The target was a BAH domain-containing protein from Streptophytina, possibly a single domain of it.

Target sequence: MLYACGGVAVGDCVLMRPAESEKPPYVARVEKIEADHRNNVRVRVRWYYRPEESIGGRRQFHGAKELFLSDHYDVQSAHTIEGKCTVHSFKNYTKLENVGAEDYFCRFEYKAATGGFTPDRVAVYCKCEMPYNPDDLMVQCEGCKDWQVISAVLSCSAPLCCYSDDYKPLATLV

Starting minibinder: QSEVERLAERLKPMATERTLRNTLRKLMGMSDDEIDEAFARNSKDEIIEIIAEAYLAARAALQ

Predicted structure:
Amino acid sequence: MLYACGGVAVGDCVLMRPAESEKPPYVARVEKIEADHRNNVRVRVRWYYRPEESIGGRRQFHGAKELFLSDHYDVQSAHTIEGKCTVHSFKNYTKLENVGAEDYFCRFEYKAATGGFTPDRVAVYCKCEMPYNPDDLMVQCEGCKDWQVISAVLSCSAPLCCYSDDYKPLATLV
Amino acid sequence: QSEVERLAERLKPMATERTLRNTLRKLMGMSDDEIDEAFARNSKDEIIEIIAEAYLAARAALQ
Repeated sequence: MLYACGGVAVGDCVLMRPAESEKPPYVARVEKIEADHRNNVRVRVRWYYRPEESIGGRRQFHGAKELFLSDHYDVQSAHTIEGKCTVHSFKNYTKLENVGAEDYFCRFEYKAATGGFTPDRVAVYCKCEMPYNPDDLMVQCEGCKDWQVISAVLSCSAPLCCYSDDYKPLATLV
Repeated sequence: QSEVERLAERLKPMATERTLRNTLRKLMGMSDDEIDEAFARNSKDEIIEIIAEAYLAARAALQ
């Protein structure tokens, strides 16, 4: 028999107490809620990984609130749950005007043993050929119609190539 | 319409408080307190124009 504990139900995303108080809480999806023989409530969870926790680490295109839905399952005491959070789909996250402290998003599943992602290919934009970071403000170039990241203007990898005559092809400049 | 105003209009479809805050931080080096003050003192459209102005100034400096 499945039952709710403290207003938490199967399918909810939860913040869980970290091993060390200085670390941010772990994020997990509740897959099952069980009582043991002594009526202690246990939760079977599927962990979300922060990009920093992954084998490949945080990449430039990862959003600040991005999580990866891992293939790492665990059983935890329900007492470790500190509260609920929302892990939005990527599509819904890009529509949010403002992001609360307990809002996250996920677009990738993550294989903890290998560091692999599903999907493992995504569209890229700008001359830097990076995937879309949903925290970036982008503008479509009027000339080439590609999208460009506004905050990357100070980086050599992403000039606004088609807006003025100062654009130069990267292969031929030197 | 000035070049700043033209760029600001092109930025509007992608401009949310999330993307604007991130851009103020990354492009202009603003702290969270400075960003909060900017939103308290300016409309969303004014923030977009501030970003457009900073972008064009940074681009001109790289030429």

The structures and binding outcomes described here were all computed, and none was measured.

The first variant changed the binder's Thr23→Ile, and predicted affinity decreased sharply. Thr23, in helix 2, had rested against the target's Leu137, and with isoleucine there the complex could not be modelled reliably. A greasier side chain would ordinarily suit a leucine neighbor, so the contacts left the loss unexplained, though room may have been tight.

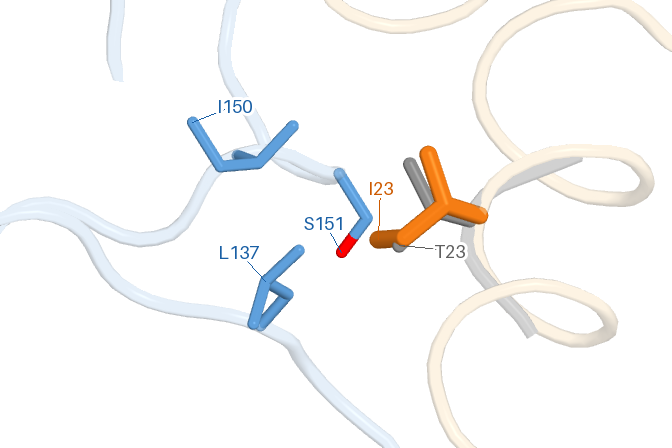
Thr23→Ile near target Leu137, Ile150 and Ser151, with the old side chain gray, the new one orange and target residues blue. The close-ups each come from a single predicted structure, whose polar contacts are dashed; the text follows the consensus of the predictions, so the two can differ.

Arg18→Leu together with Thr23→Trp was predicted to be severely damaging. Arg18, also in helix 2, had hydrogen-bonded to the target backbone at Tyr93, Thr94, Leu96 and Pro134 and formed a salt bridge with Asp135. Leucine's side chain can do neither, and tryptophan put far more bulk at a position already sensitive to isoleucine. No dependable binding mode emerged, and either edit could have been responsible.

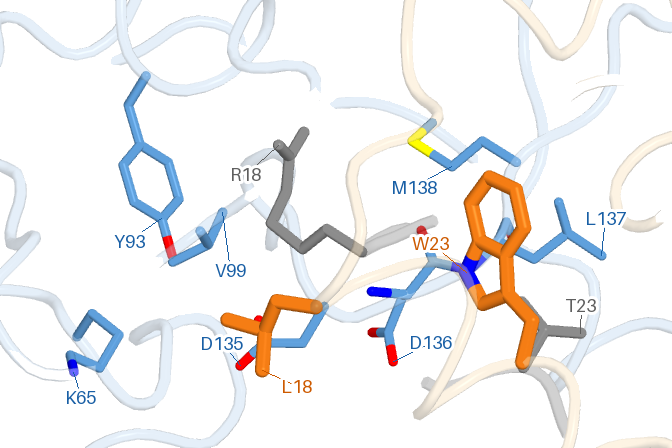
Arg18→Leu and Thr23→Trp with target residues including Tyr93, Val99, Asp135 and Leu137.

With Arg10→Phe and Gln63→Asn, predicted binding was much weaker. In helix 1, Arg10 had lain against target Val139, hydrogen-bonded to the backbone of Gln140 and paired with the charge of Glu142. The binder's terminal Gln63 had no lasting contact. The variant's placement was uncertain, and the likelier cause was phenylalanine's inability to replace those polar interactions.

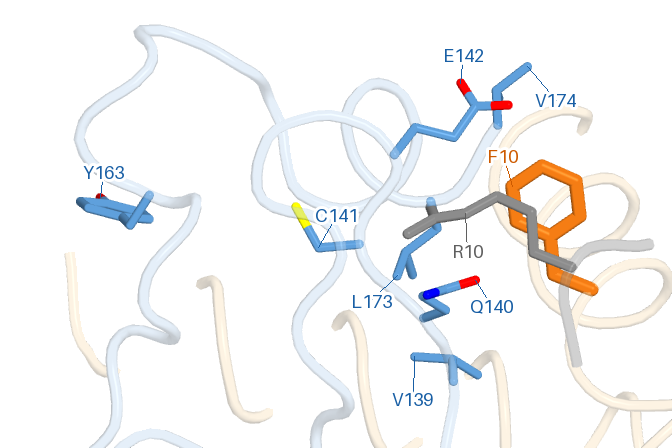
Arg10→Phe with target residues including Val139, Gln140, Cys141 and Glu142.

The pair Thr19→Phe and Tyr55→Met came out far behind in the prediction. Thr19 in helix 2 had fitted against target Asp135, Asp136 and Leu137, while Tyr55 in helix 4 covered the hydrophobic Ile150, Val153 and Leu160. The model found no convincing complex. A large ring may have crowded the acidic loop, or flexible methionine may have covered the hydrophobic patch less well.

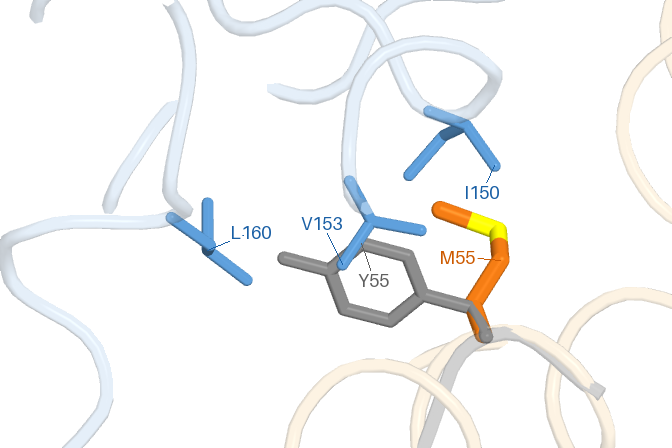
Tyr55→Met, overlaid on the earlier design's pose, with target Ile150, Val153 and Leu160.

Introducing Asn22→Tyr and Ile51→Tyr was computed to be highly unfavorable. Asn22 in helix 2 had hydrogen-bonded to the backbone of target Asp135, and Ile51 in helix 4 had touched Leu137. The variant could not be positioned with confidence, perhaps because one or both aromatic rings were too large for the space beside this loop.

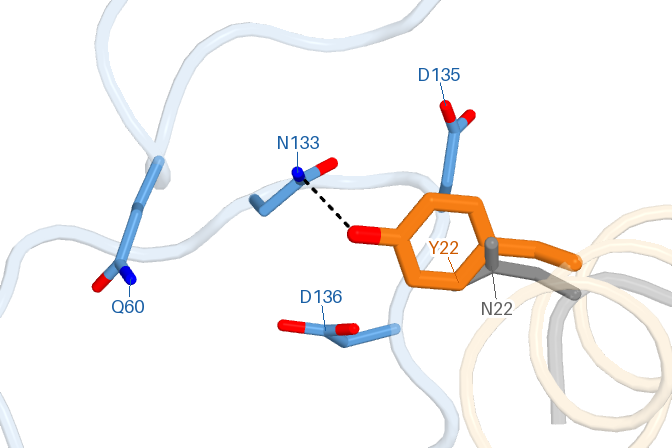
Asn22→Tyr with target Gln60, Asn133, Asp135 and Asp136.

Leu27→Phe with Leu62→Val was predicted to be tolerated, leaving binding about the same. At the binder's position 27, phenylalanine settled against target Ile150, Ser151 and Val153, which leucine had only grazed. In helix 4, valine gave up most of Leu62's contact with target Val153 and Leu154, while the binder's Ala58 picked up Leu154. Gains and losses may have cancelled, and the edits were not kept.

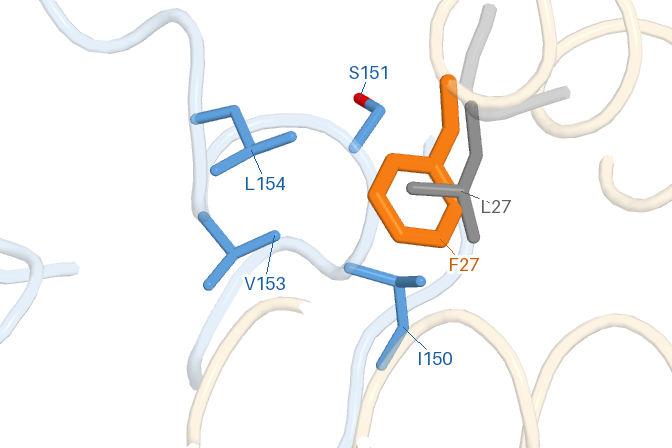
Leu27→Phe with target Ile150, Ser151, Val153 and Leu154.

Predicted affinity decreased with Glu3→Gln and Arg18→Glu. The binder's position 3 made no persistent contact in either form. Glu18 touched target Val99 but lost the arginine's backbone hydrogen bonds, and it placed a negative charge near Asp135, the former salt-bridge partner. That charge reversal was the more plausible cause.

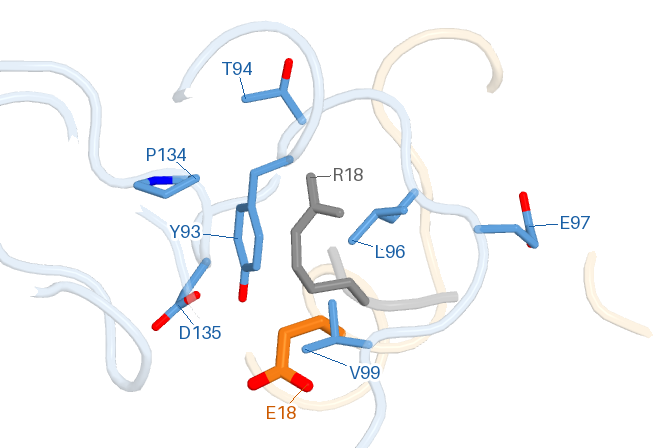
Arg18→Glu with target residues including Tyr93, Val99, Pro134 and Asp135.

Arg6→His made essentially no difference to predicted binding. Arg6 in helix 1 had no regular partner, whereas histidine hydrogen-bonded to target Glu142. Elsewhere, the binder's Arg18 stopped packing against target Thr94. A new hydrogen bond at the rim may gain little over one to water, and the starting sequence remained the best design so far.

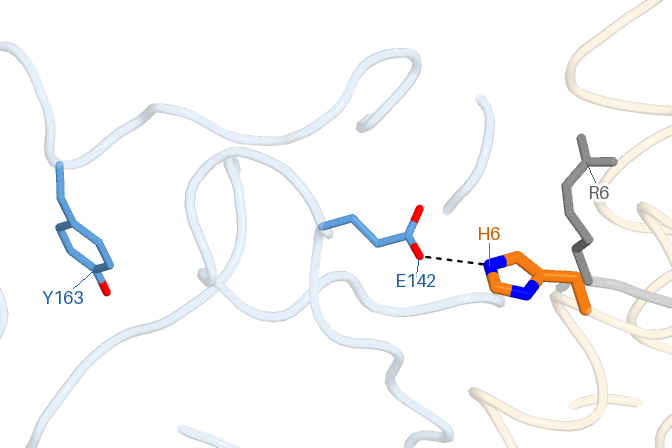
Arg6→His with target Glu142 and Tyr163.

Combining Glu17→His and Asn22→Arg was computed to be favorable. His17, at the start of helix 2, kept the backbone-to-backbone hydrogen bond with target Glu97 but lost the glutamate's other contacts with Glu97 and Asn98. Arg22 exchanged the asparagine's hydrogen bond for a salt bridge with target Asp136 and lay along both Asp135 and Asp136. The binder's Arg18 gained packing on Asp135 while releasing Thr94 and Leu96. Both edits made the binder less negative opposite acidic loops, which probably helped, although their shares could not be separated. Both were carried forward.

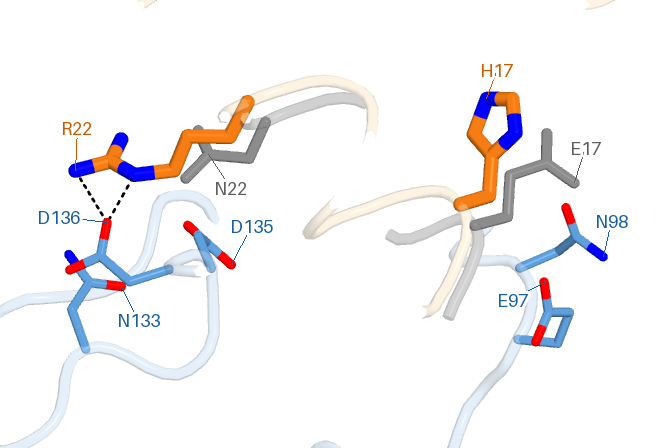
Asn22→Arg and Glu17→His with target Glu97, Asn98, Asn133, Asp135 and Asp136.

Against this new best design so far, Arg10→Gln came out behind in the prediction. Glutamine preserved the contact with target Val139 and the hydrogen bond to the Gln140 backbone, but no longer reached Glu142. The binder's Leu7 also replaced Leu11 against Val139. Arginine's length and positive charge near Glu142 therefore seemed to matter, consistent with the earlier phenylalanine variant.

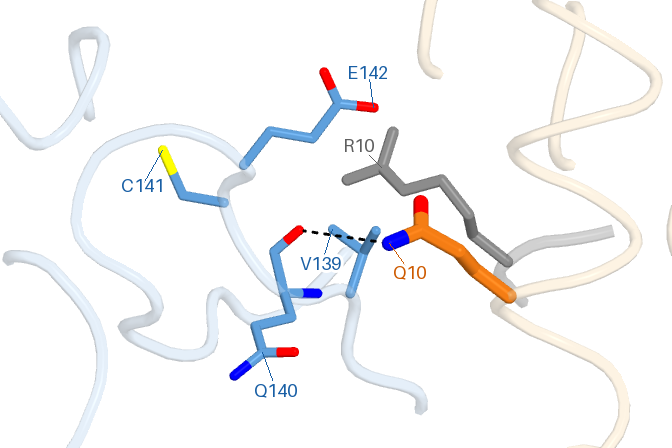
Arg10→Gln with target Val139, Gln140, Cys141 and Glu142.

Arg22→Glu plus Leu27→Lys caused a large decrease in predicted affinity. Arg22 had been paired with target Asp136, so glutamate would be expected to repel that residue and Asp135. Lysine brought a charge to the edge of the target's hydrophobic Ile150 and Val153, which Leu27 had lightly brushed. Either mismatch could explain why no trustworthy complex was obtained.

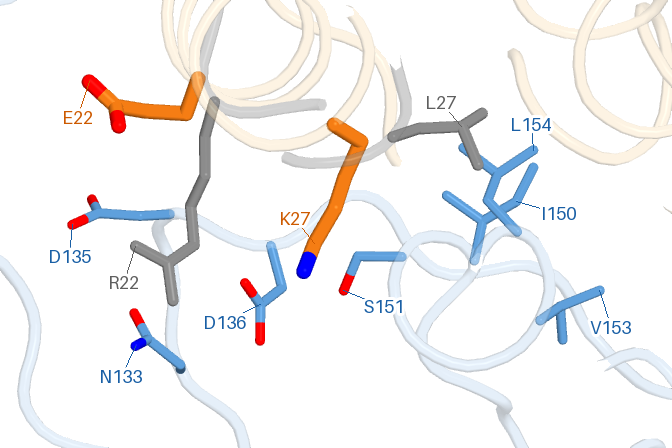
Arg22→Glu and Leu27→Lys with target residues including Asp135, Asp136, Ile150 and Val153.

For Leu11→Ala with Ala15→Ile, predicted binding was far weaker. Leu11 in helix 1 had nestled against target Leu137, Val139 and Ile150, while Ala15, in the following loop, had only skimmed Glu97 and Leu137. The binder's position on the target became uncertain. Alanine probably left a hydrophobic gap, and isoleucine may have been too bulky for the loop.

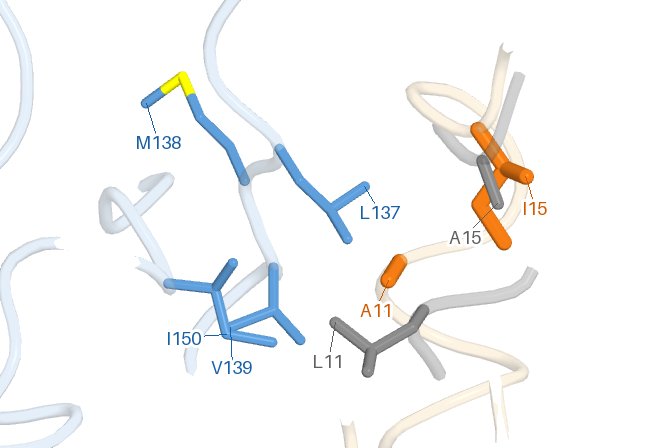
Leu11→Ala and Ala15→Ile with target Leu137, Met138, Val139 and Ile150.

The single edit Arg22→His was predicted to be strongly damaging. Histidine still lay against target Asp135 and Asp136, but a hydrogen bond to Asp136 replaced the salt bridge, and the binder's Arg18 lost its packing on Asp135. Meanwhile, His17 gained contact with target Asn98 and Arg18 bonded to the Leu96 backbone again. A long, positive side chain appeared to suit this spot best, but the contacts did not explain so large a drop, since the starting design had managed with neutral asparagine.

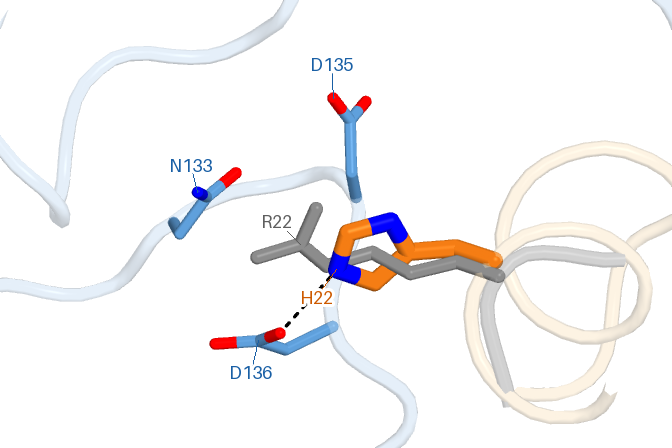
Arg22→His with target Asn133, Asp135 and Asp136.

Predicted affinity increased with Thr16→Arg. Threonine, in the loop before helix 2, had touched target Leu96 and Glu97. Arginine kept those contacts, extended along Lys95 and hydrogen-bonded to the backbone of Thr94 and Lys95. The binder's Arg18 also recovered its bonds to the Thr94 and Leu96 backbone, while Thr23 left Leu137. Backbone carbonyls at the end of a helix are good partners for arginine, which may explain the gain. This variant became the best design so far.

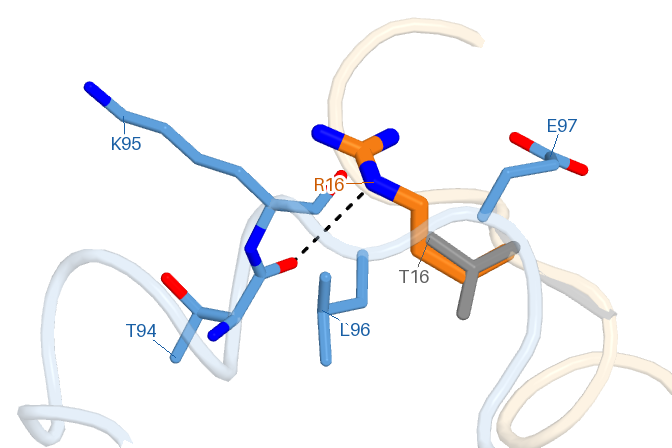
Thr16→Arg with target Thr94, Lys95, Leu96 and Glu97.

Leu11→Ile alongside His17→Arg was computed to be unfavorable. Ile11 still met target Leu137 and Ile150 but lost Val139, while the binder's Leu27 gained contact with Ser151. Arg17 made the same backbone bond to target Glu97 as histidine and added no salt bridge. The loss suggested that leucine's shape fitted the hydrophobic site better, though an effect of Arg17 could not be excluded.

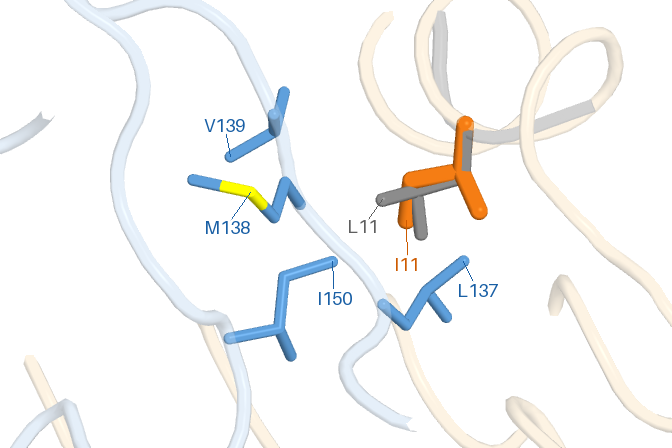
Leu11→Ile with target Leu137, Met138, Val139 and Ile150.

Arg59→His with Leu62→Ala was predicted to be advantageous. In helix 4, His59 sat against target Val153, which arginine had hardly reached in the preceding best design. Ala62 gave up the leucine's packing on Val153 and kept only slight contact with Leu154. The binder's Tyr55 gained target Leu160, while Arg18 lost its bond to the Tyr93 backbone. Smaller side chains may have let the helix settle better on this patch, but neither edit was tested alone. Both were kept.

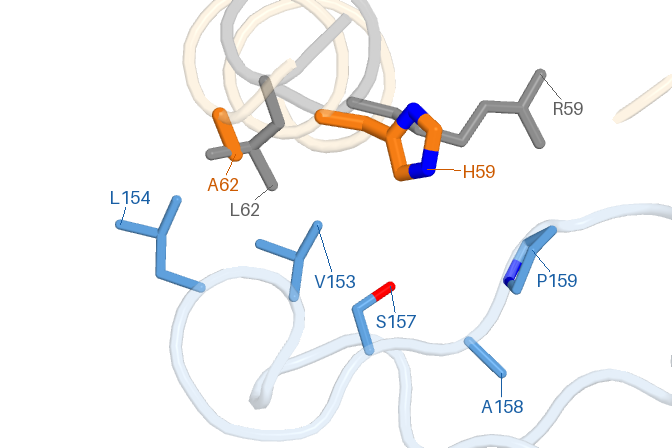
Arg59→His and Leu62→Ala with target residues including Val153, Leu154 and Pro159.

The best design overall carried Thr16→Arg, Glu17→His, Asn22→Arg, Arg59→His and Leu62→Ala. Its interface was modelled with confidence, and its predicted binding was much stronger than that of the start.

Final sequence: QSEVERLAERLKPMARHRTLRRTLRKLMGMSDDEIDEAFARNSKDEIIEIIAEAYLAAHAAAQ

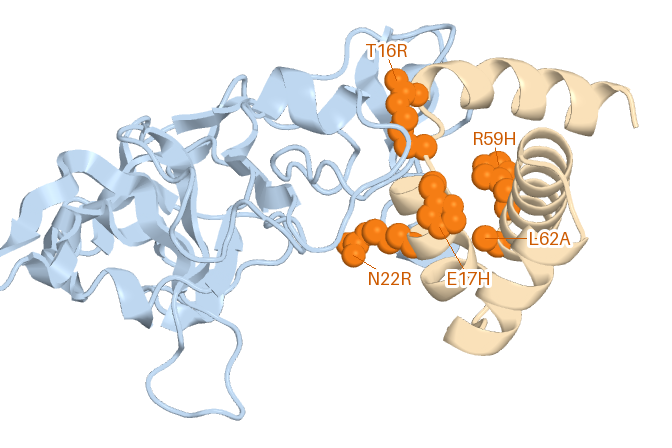
The final complex, with the target pale blue, the binder pale orange and side chains that differ from the start as orange spheres.

For this target, the predictions favored arginines facing acidic side chains and exposed backbone: binder Arg10 at target Gln140 and Glu142, Arg16 at Lys95, Arg18 at Thr94, Leu96, Pro134 and Asp135, and Arg22 at Asp136. Target Glu97 was held by a backbone bond from the binder's position 17 and a salt bridge from Lys44.

They also favored closely fitted hydrophobic contacts, with binder Leu11 on target Leu137, Val139 and Ile150, and Tyr55 on Ile150, Val153 and Leu160. His59 on Val153 worked in combination with a small residue at position 62.

The clearest things to avoid, by prediction, were glutamine at binder position 10, histidine at 22 and isoleucine at 23. Paired edits also argued, less directly, against negative charges facing target Asp135 and Asp136, shrinking or reshaping the binder's Leu11, and adding bulk at binder positions 15, 19 and 51 around target Leu137.